This post follows one computational attempt to improve a small binder against a tail protein from a candidate division Zixibacteria bacterium. Structures and outcomes alike are computed: every verdict below reflects predicted interface quality, and no experiment stands behind any of them.

The target sequence: MASNTILIGGSPEKQEYTCSEAITPGMLCEPGATANTMKKHATAGGAAAAIVAFEDELQGNEITDAYSANNKGIFLHCKPGDRLYMLLANGENAAWGAKLESNGDGYLRVVDADTSAGTVIPGSIRFWNCGAAVDLSDSSGADPSTYRIYVEVM

The starting binder, a 66-residue minibinder: SEIEELIEALREELEEMIENGESVEAIRDVVDAFGRKYMHQGAPIEDINLFFDIMKEIMRLIEENQ

The starting design sits on the target mainly through its second and third helices. Along one side, binder residues I27, R28, V31, M55, I58, M59 and I62 gather around the target's W96, a large aromatic surface. Further along helix 3, binder F51 and F52 cover the target's G131 and its neighbours, while binder I48 rests on the target's Y150.

Polar contacts frame that greasy core. Binder D53 forms a salt bridge with the target's R83, and binder K56 forms one with the target's E152. Binder N49 hydrogen-bonds to R83 and to the backbone of I8, both on the target. Binder D32 reaches the backbone of the target's A133, and binder Q41, in the loop before helix 3, bonds to the target's N4.

Each step tries one or more replacements on the template, meaning the best design so far.

What is the expected binding outcome of M55F with I62V?

Result: Probably much diminished binding, so the template stays as it is. Both residues sit on helix 3 against the target's W96. The model offers no reliable placement for the variant, so there are no new contacts to read. One replacement adds a bulky ring and the other trims a side chain, and a plausible inference is that this patch is sensitive to size. The step can't say which change matters more.

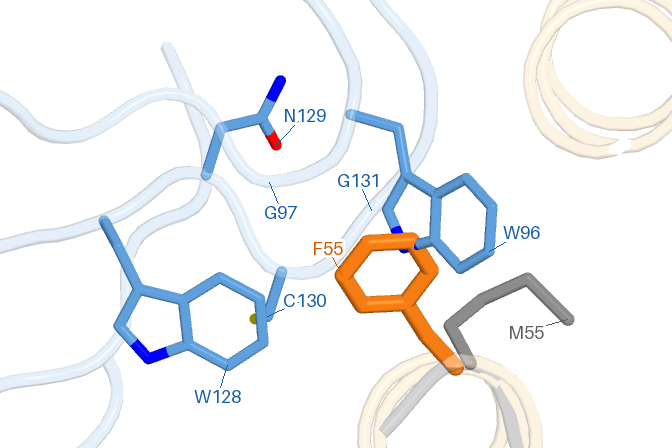
Binder M55F beside target residues W96, G97, W128 and G131, with the old side chain in gray, the new one in orange and the target in blue. Dashes in these pictures mark polar contacts in a single prediction; the description keeps to bonds found in a majority of the models.

Does the variant with D32N, F51H and F52M retain less predicted affinity for the target than the template?

Result: No, it is predicted to hold more, and it becomes the new template. On helix 2, N32 loses the hydrogen bond to the backbone of the target's A133 and now only grazes that residue. On helix 3, H51 still covers the target's G131 and A132, while M52 keeps R83, C130 and Y150 and adds V151. Binder M55 also picks up G131. Perhaps flexible methionine suits this mixed surface better than a flat ring, but the three replacements arrive together and share the credit.

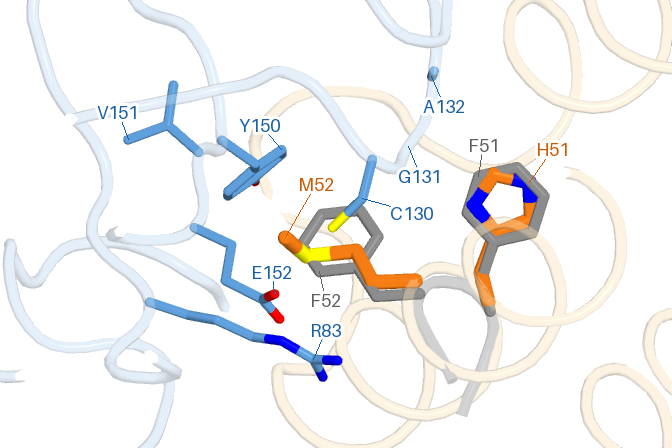
Binder F52M and F51H near target residues R83, C130, G131, A132, Y150 and V151.

Should Q41P be avoided?

Result: No, it is predicted to boost binding, and the template now carries P41. This loop residue comes just before helix 3. Glutamine packs against the target's Y85; proline makes only light contact with Y85 and Y150. The gain therefore doesn't come from more side-chain contact. One possible reason is that proline has no polar side-chain group to bury beside the target's aromatic rings. As the only replacement in the step, it earns the credit alone.

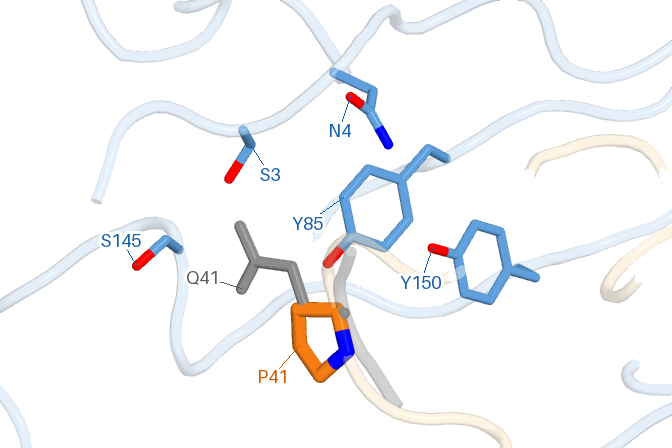
Binder Q41P near target residues S3, N4, Y85 and Y150.

Should G35L and I48L go into the affinity-maturation round?

Result: No; together they seem to undermine predicted binding badly, and the template is kept. G35, near the end of helix 2, lightly touches the target's A132, while I48 on helix 3 packs against Y150. The variant has no dependable modelled pose. Leucine is far larger than glycine, so crowding at position 35 is a reasonable suspicion. I48L barely changes size or polarity, though it does change shape, and the pair can't be separated.

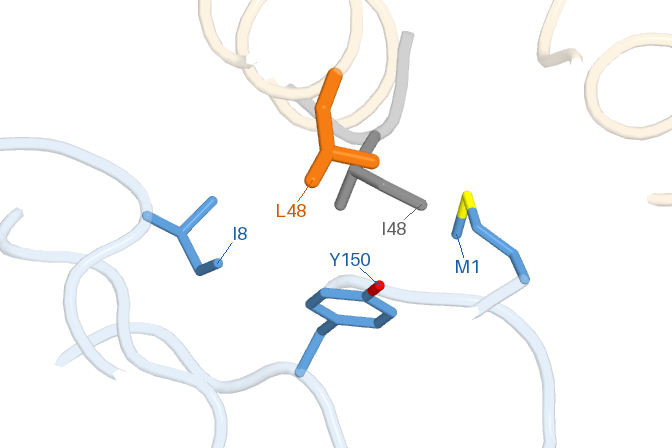
Binder I48L near target residues M1, I8 and Y150.

Summarise the binding consequence of H51G with I62L for the target.

Result: Reduced binding, by prediction, and the template is unchanged. On helix 3, H51 covers the target's G131 and A132; glycine, with no side chain to offer, loses that contact. L62 still packs on W96. Elsewhere, binder N32 gains a hydrogen bond to the backbone of A133, but binder M39 lets go of A132 and M52 of V151. The bare spot left by glycine probably contributes, although I62L can't be cleared.

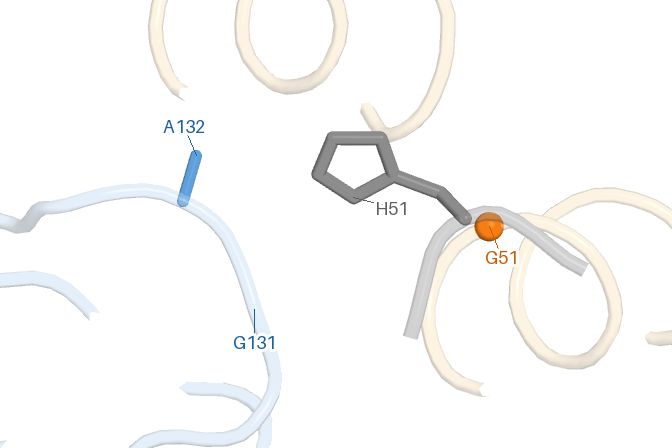
Binder H51G near target residues G131 and A132.

What is the expected binding outcome of I3M with A43V?

Result: Probably improved binding, and both replacements join the template. Residue 3 lies on helix 1 and residue 43 in the loop before helix 3. Neither has a steady contact with the target before or after the change, so the contacts don't explain the gain. Any benefit may come through the binder's own packing, but that is a guess, and the two can't be told apart.

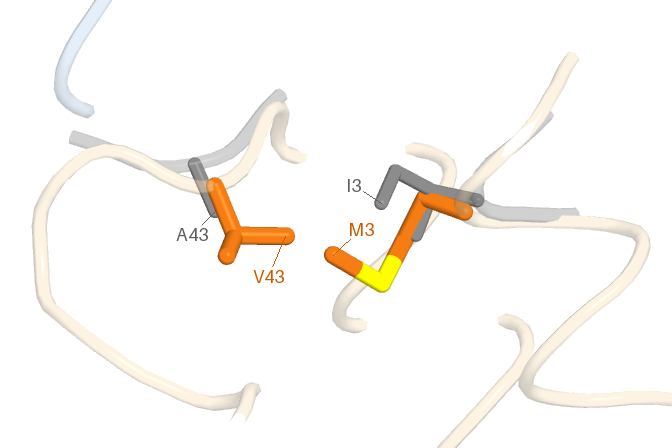
Binder A43V and I3M, with no target residue close enough to be drawn.

Does the variant with V31M, M52F and D53E retain less predicted affinity for the target than the template?

Result: Yes, it is predicted to retain far less, and the template stands. V31 on helix 2 packs on the target's W96. On helix 3, M52 spans R83, C130, Y150 and V151, and D53 pairs with R83. The model can't settle on a pose for the variant. D53E keeps the negative charge but lengthens the side chain, and the other two replacements add bulk, so a tight fit may be upset. Which of the three does the damage stays open.

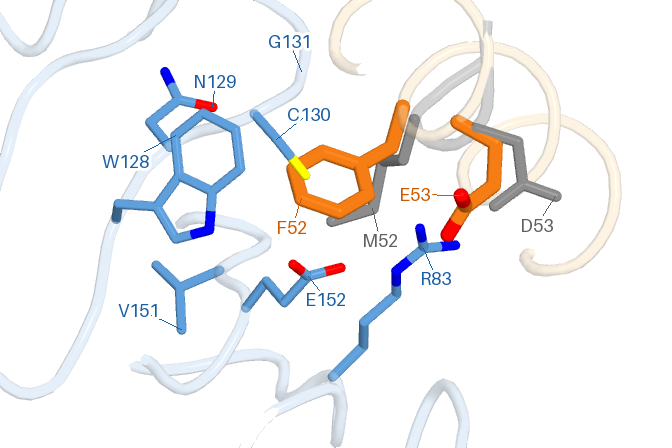
Binder M52F and D53E, laid onto the template's pose, near target residues R83, C130, V151 and E152.

Should P41L and K56H be avoided?

Result: Yes, predicted binding drops sharply, and the template keeps P41 and K56. In the loop, L41 packs on the target's M1. On helix 3, K56 packs on W128 and forms a salt bridge with E152, despite sitting near the like-charged R83. H56 still packs on W128 and hydrogen-bonds to E152, but the salt bridge is gone. Histidine is usually mostly neutral, so a weaker charge match is a likely factor. Binder R28, M55 and M59 lose contacts too, and P41L may share the blame.

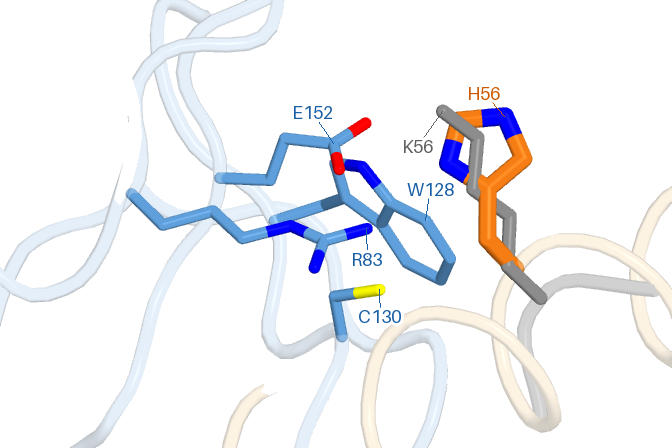
Binder K56H near target residues R83, W128, C130 and E152.

Should R28K, N49H and M59Q go into the affinity-maturation round?

Result: No; the trio seems to undermine predicted binding severely, and the template is retained. On helix 2, K28 still packs on the target's W96 but loses the hydrogen bond to its backbone. On helix 3, H49 packs on I8 without any of asparagine's hydrogen bonds to I8 or R83, and Q59 keeps W96 but drops G97. The whole pose shifts. Losing N49's polar contacts is a plausible cause, but three replacements are in play.

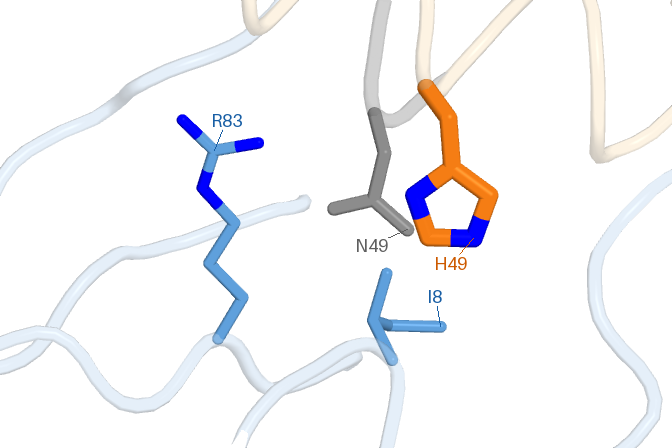
Binder N49H near target residues I8 and R83.

Summarise the binding consequence of the M59Q variant for the target.

Result: Reduced binding, by prediction, and M59 stays in the template. Here the replacement is tested alone. Q59 on helix 3 still packs on the target's W96 but loses G97, and binder I27 loses its own contact with W96. Glutamine's polar end is probably a poorer partner than methionine for this greasy aromatic surface. The drop is plain but smaller than that of the preceding trio, so M59Q alone doesn't account for all of that loss.

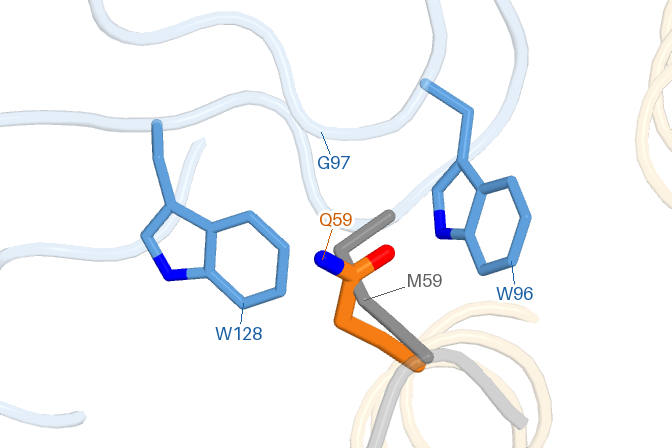
Binder M59Q near target residues W96, G97 and W128.

What is the expected binding outcome of G42L with I45F?

Result: Probably much diminished binding, with no change to the template. G42 is in the loop and I45 at the start of helix 3. L42 only brushes the target's M1 and A2, and F45 packs on I8 just as isoleucine does. The listed contacts hardly change, so they don't explain so large a fall. Both side chains grow, and crowding is one possibility.

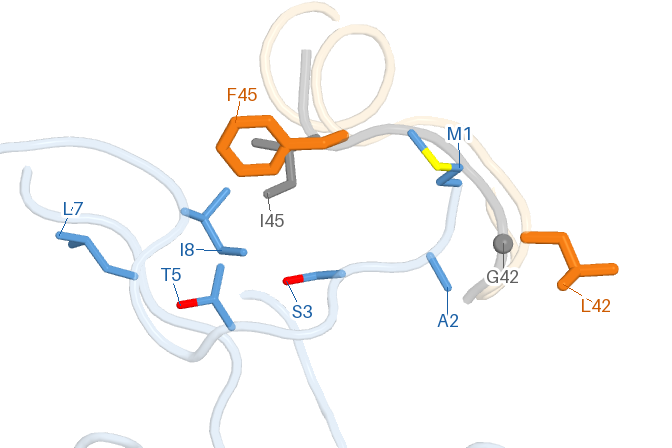
Binder I45F and G42L near target residues M1, A2, L7 and I8.

Does the variant with N49F and M59Y retain less predicted affinity for the target than the template?

Result: Yes, it is predicted to retain far less, and the template holds. F49 still packs on the target's I8, but the hydrogen bonds to I8 and R83 disappear. Y59 keeps W96 and G97 and even adds W128. Extra aromatic contact evidently doesn't rescue the pair. The likely cost is swapping a polar side chain for a greasy one beside charged R83, though M59Y may contribute.

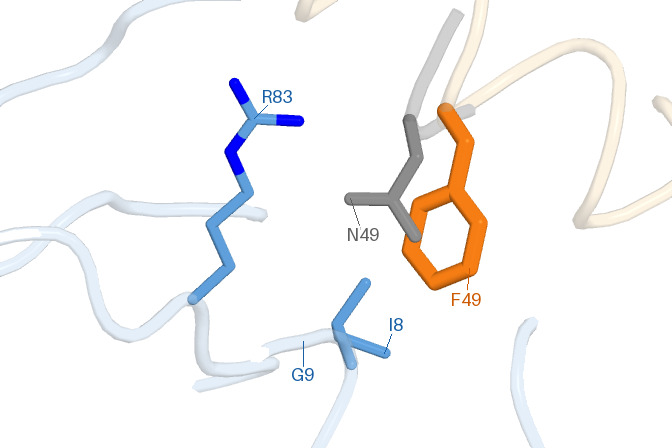
Binder N49F near target residues I8, G9 and R83.

Should I27V, P44N and M52A be avoided?

Result: Yes, predicted binding falls heavily, and the template is untouched. I27 on helix 2 packs on the target's W96, P44 in the loop has no steady contact, and M52 on helix 3 reaches R83, C130, Y150 and V151. The variant yields no trustworthy pose. Alanine is much too short to replace methionine's broad coverage, which may be the main loss, but the step doesn't isolate it.

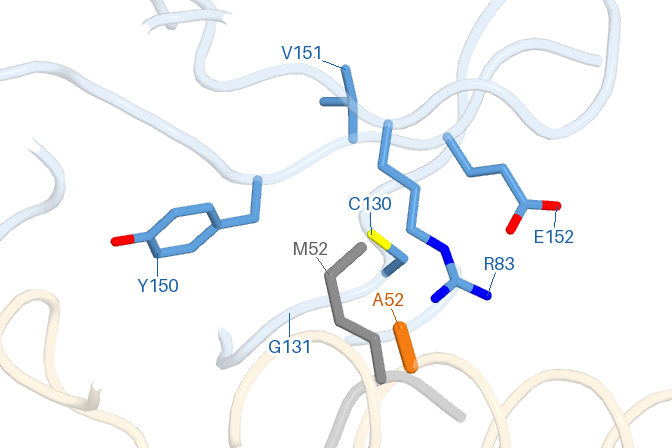
Binder M52A near target residues R83, C130, Y150 and V151.

Should I27V, P44M and N49V go into the affinity-maturation round?

Result: No; the set seems to undermine predicted binding strongly, and the template remains. V27 merely grazes the target's W96, and M44 skims M1. V49 lightly touches I8 and R83 but makes none of asparagine's hydrogen bonds. Valine has no polar side-chain group to offer there, a likely part of the problem. Binder M52, M55 and M59 each lose a contact as well, so the blame is shared.

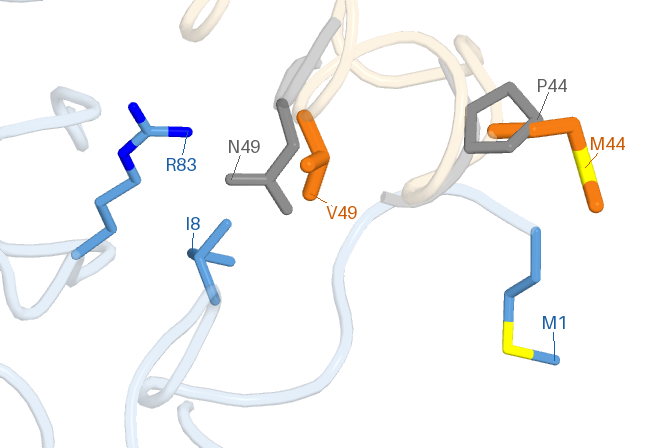
Binder N49V and P44M near target residues M1, I8 and R83.

Summarise the binding consequence of R28K with M39I for the target.

Result: Enhanced binding, by prediction, and both replacements enter the template. On helix 2, K28 keeps its packing on the target's W96 and its positive charge, but gives up the hydrogen bond to W96's backbone. In the loop, I39 packs on A132 as methionine did. Binder I27 loses its contact with W96. On paper contacts are only lost, so they don't explain the improvement, and neither replacement can claim it alone.

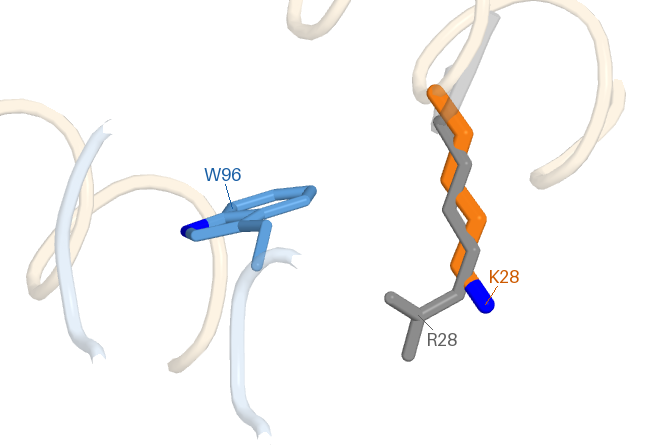
Binder R28K beside target residue W96.

What is the expected binding outcome of V43T, H51F and D53I?

Result: Probably much diminished binding, and the template stands. V43 in the loop only brushes the target's S3. On helix 3, H51 covers G131 and A132, and D53 pairs with R83. The variant has no pose the model trusts. Isoleucine can't offer a negative charge to R83, so losing that salt bridge is a reasonable suspect, though the three replacements fall together.

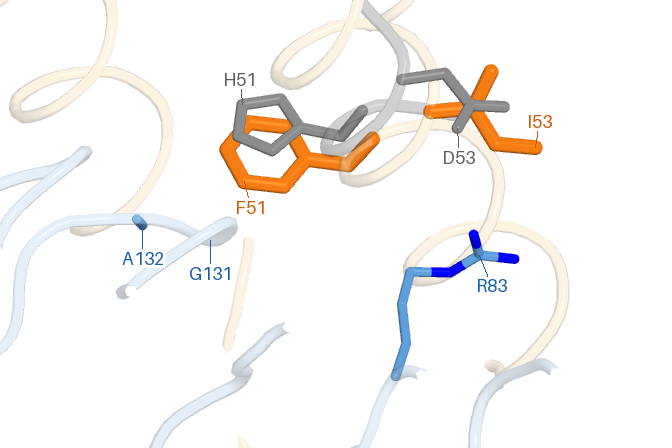
Binder H51F and D53I near target residues R83, G131 and A132.

The best design overall is therefore the template left by R28K with M39I, predicted to be far better than the start: SEMEELIEALREELEEMIENGESVEAIKDVVNAFGRKYIHPGVPIEDINLHMDIMKEIMRLIEENQ

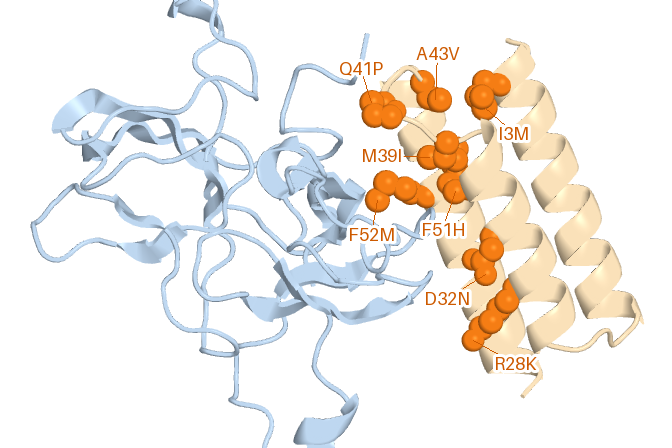
The whole final complex, with the target in pale blue, the binder in pale orange and the side chains that differ from the start as orange spheres.

What does this target want from a binder? The predictions favor a greasy patch around the target's W96, built from binder V31, M55, I58, M59 and I62, with K28 alongside. Position 59 gives the clearest lesson: methionine is preferred to polar glutamine, tested alone. Changes at 31, 55 and 62 also fare poorly, but always in company.

Next to that patch, the predictions favor H51 over G131 and A132, and M52 across R83, C130, Y150 and V151. Glycine or phenylalanine at 51, and phenylalanine or alanine at 52, all appear in losing combinations. I45 and I48 supply modest greasy contacts to I8 and Y150, and their replacements also lose, each alongside a glycine-to-leucine change.

The polar positions look demanding. N49 hydrogen-bonds to I8 and R83, and histidine, phenylalanine and valine all lose those bonds in variants that fare far worse. D53 offers R83 a negative charge, and K56 offers E152 a positive one; keeping both is the cautious choice, though neither was tested alone. In the loop, proline at 41 is favored over glutamine on its own evidence. Above all, avoid trading matched charges and hydrogen bonds for extra bulk, and remember that several gains here, at positions 3, 43, 28 and 39, have no explanation in the contacts.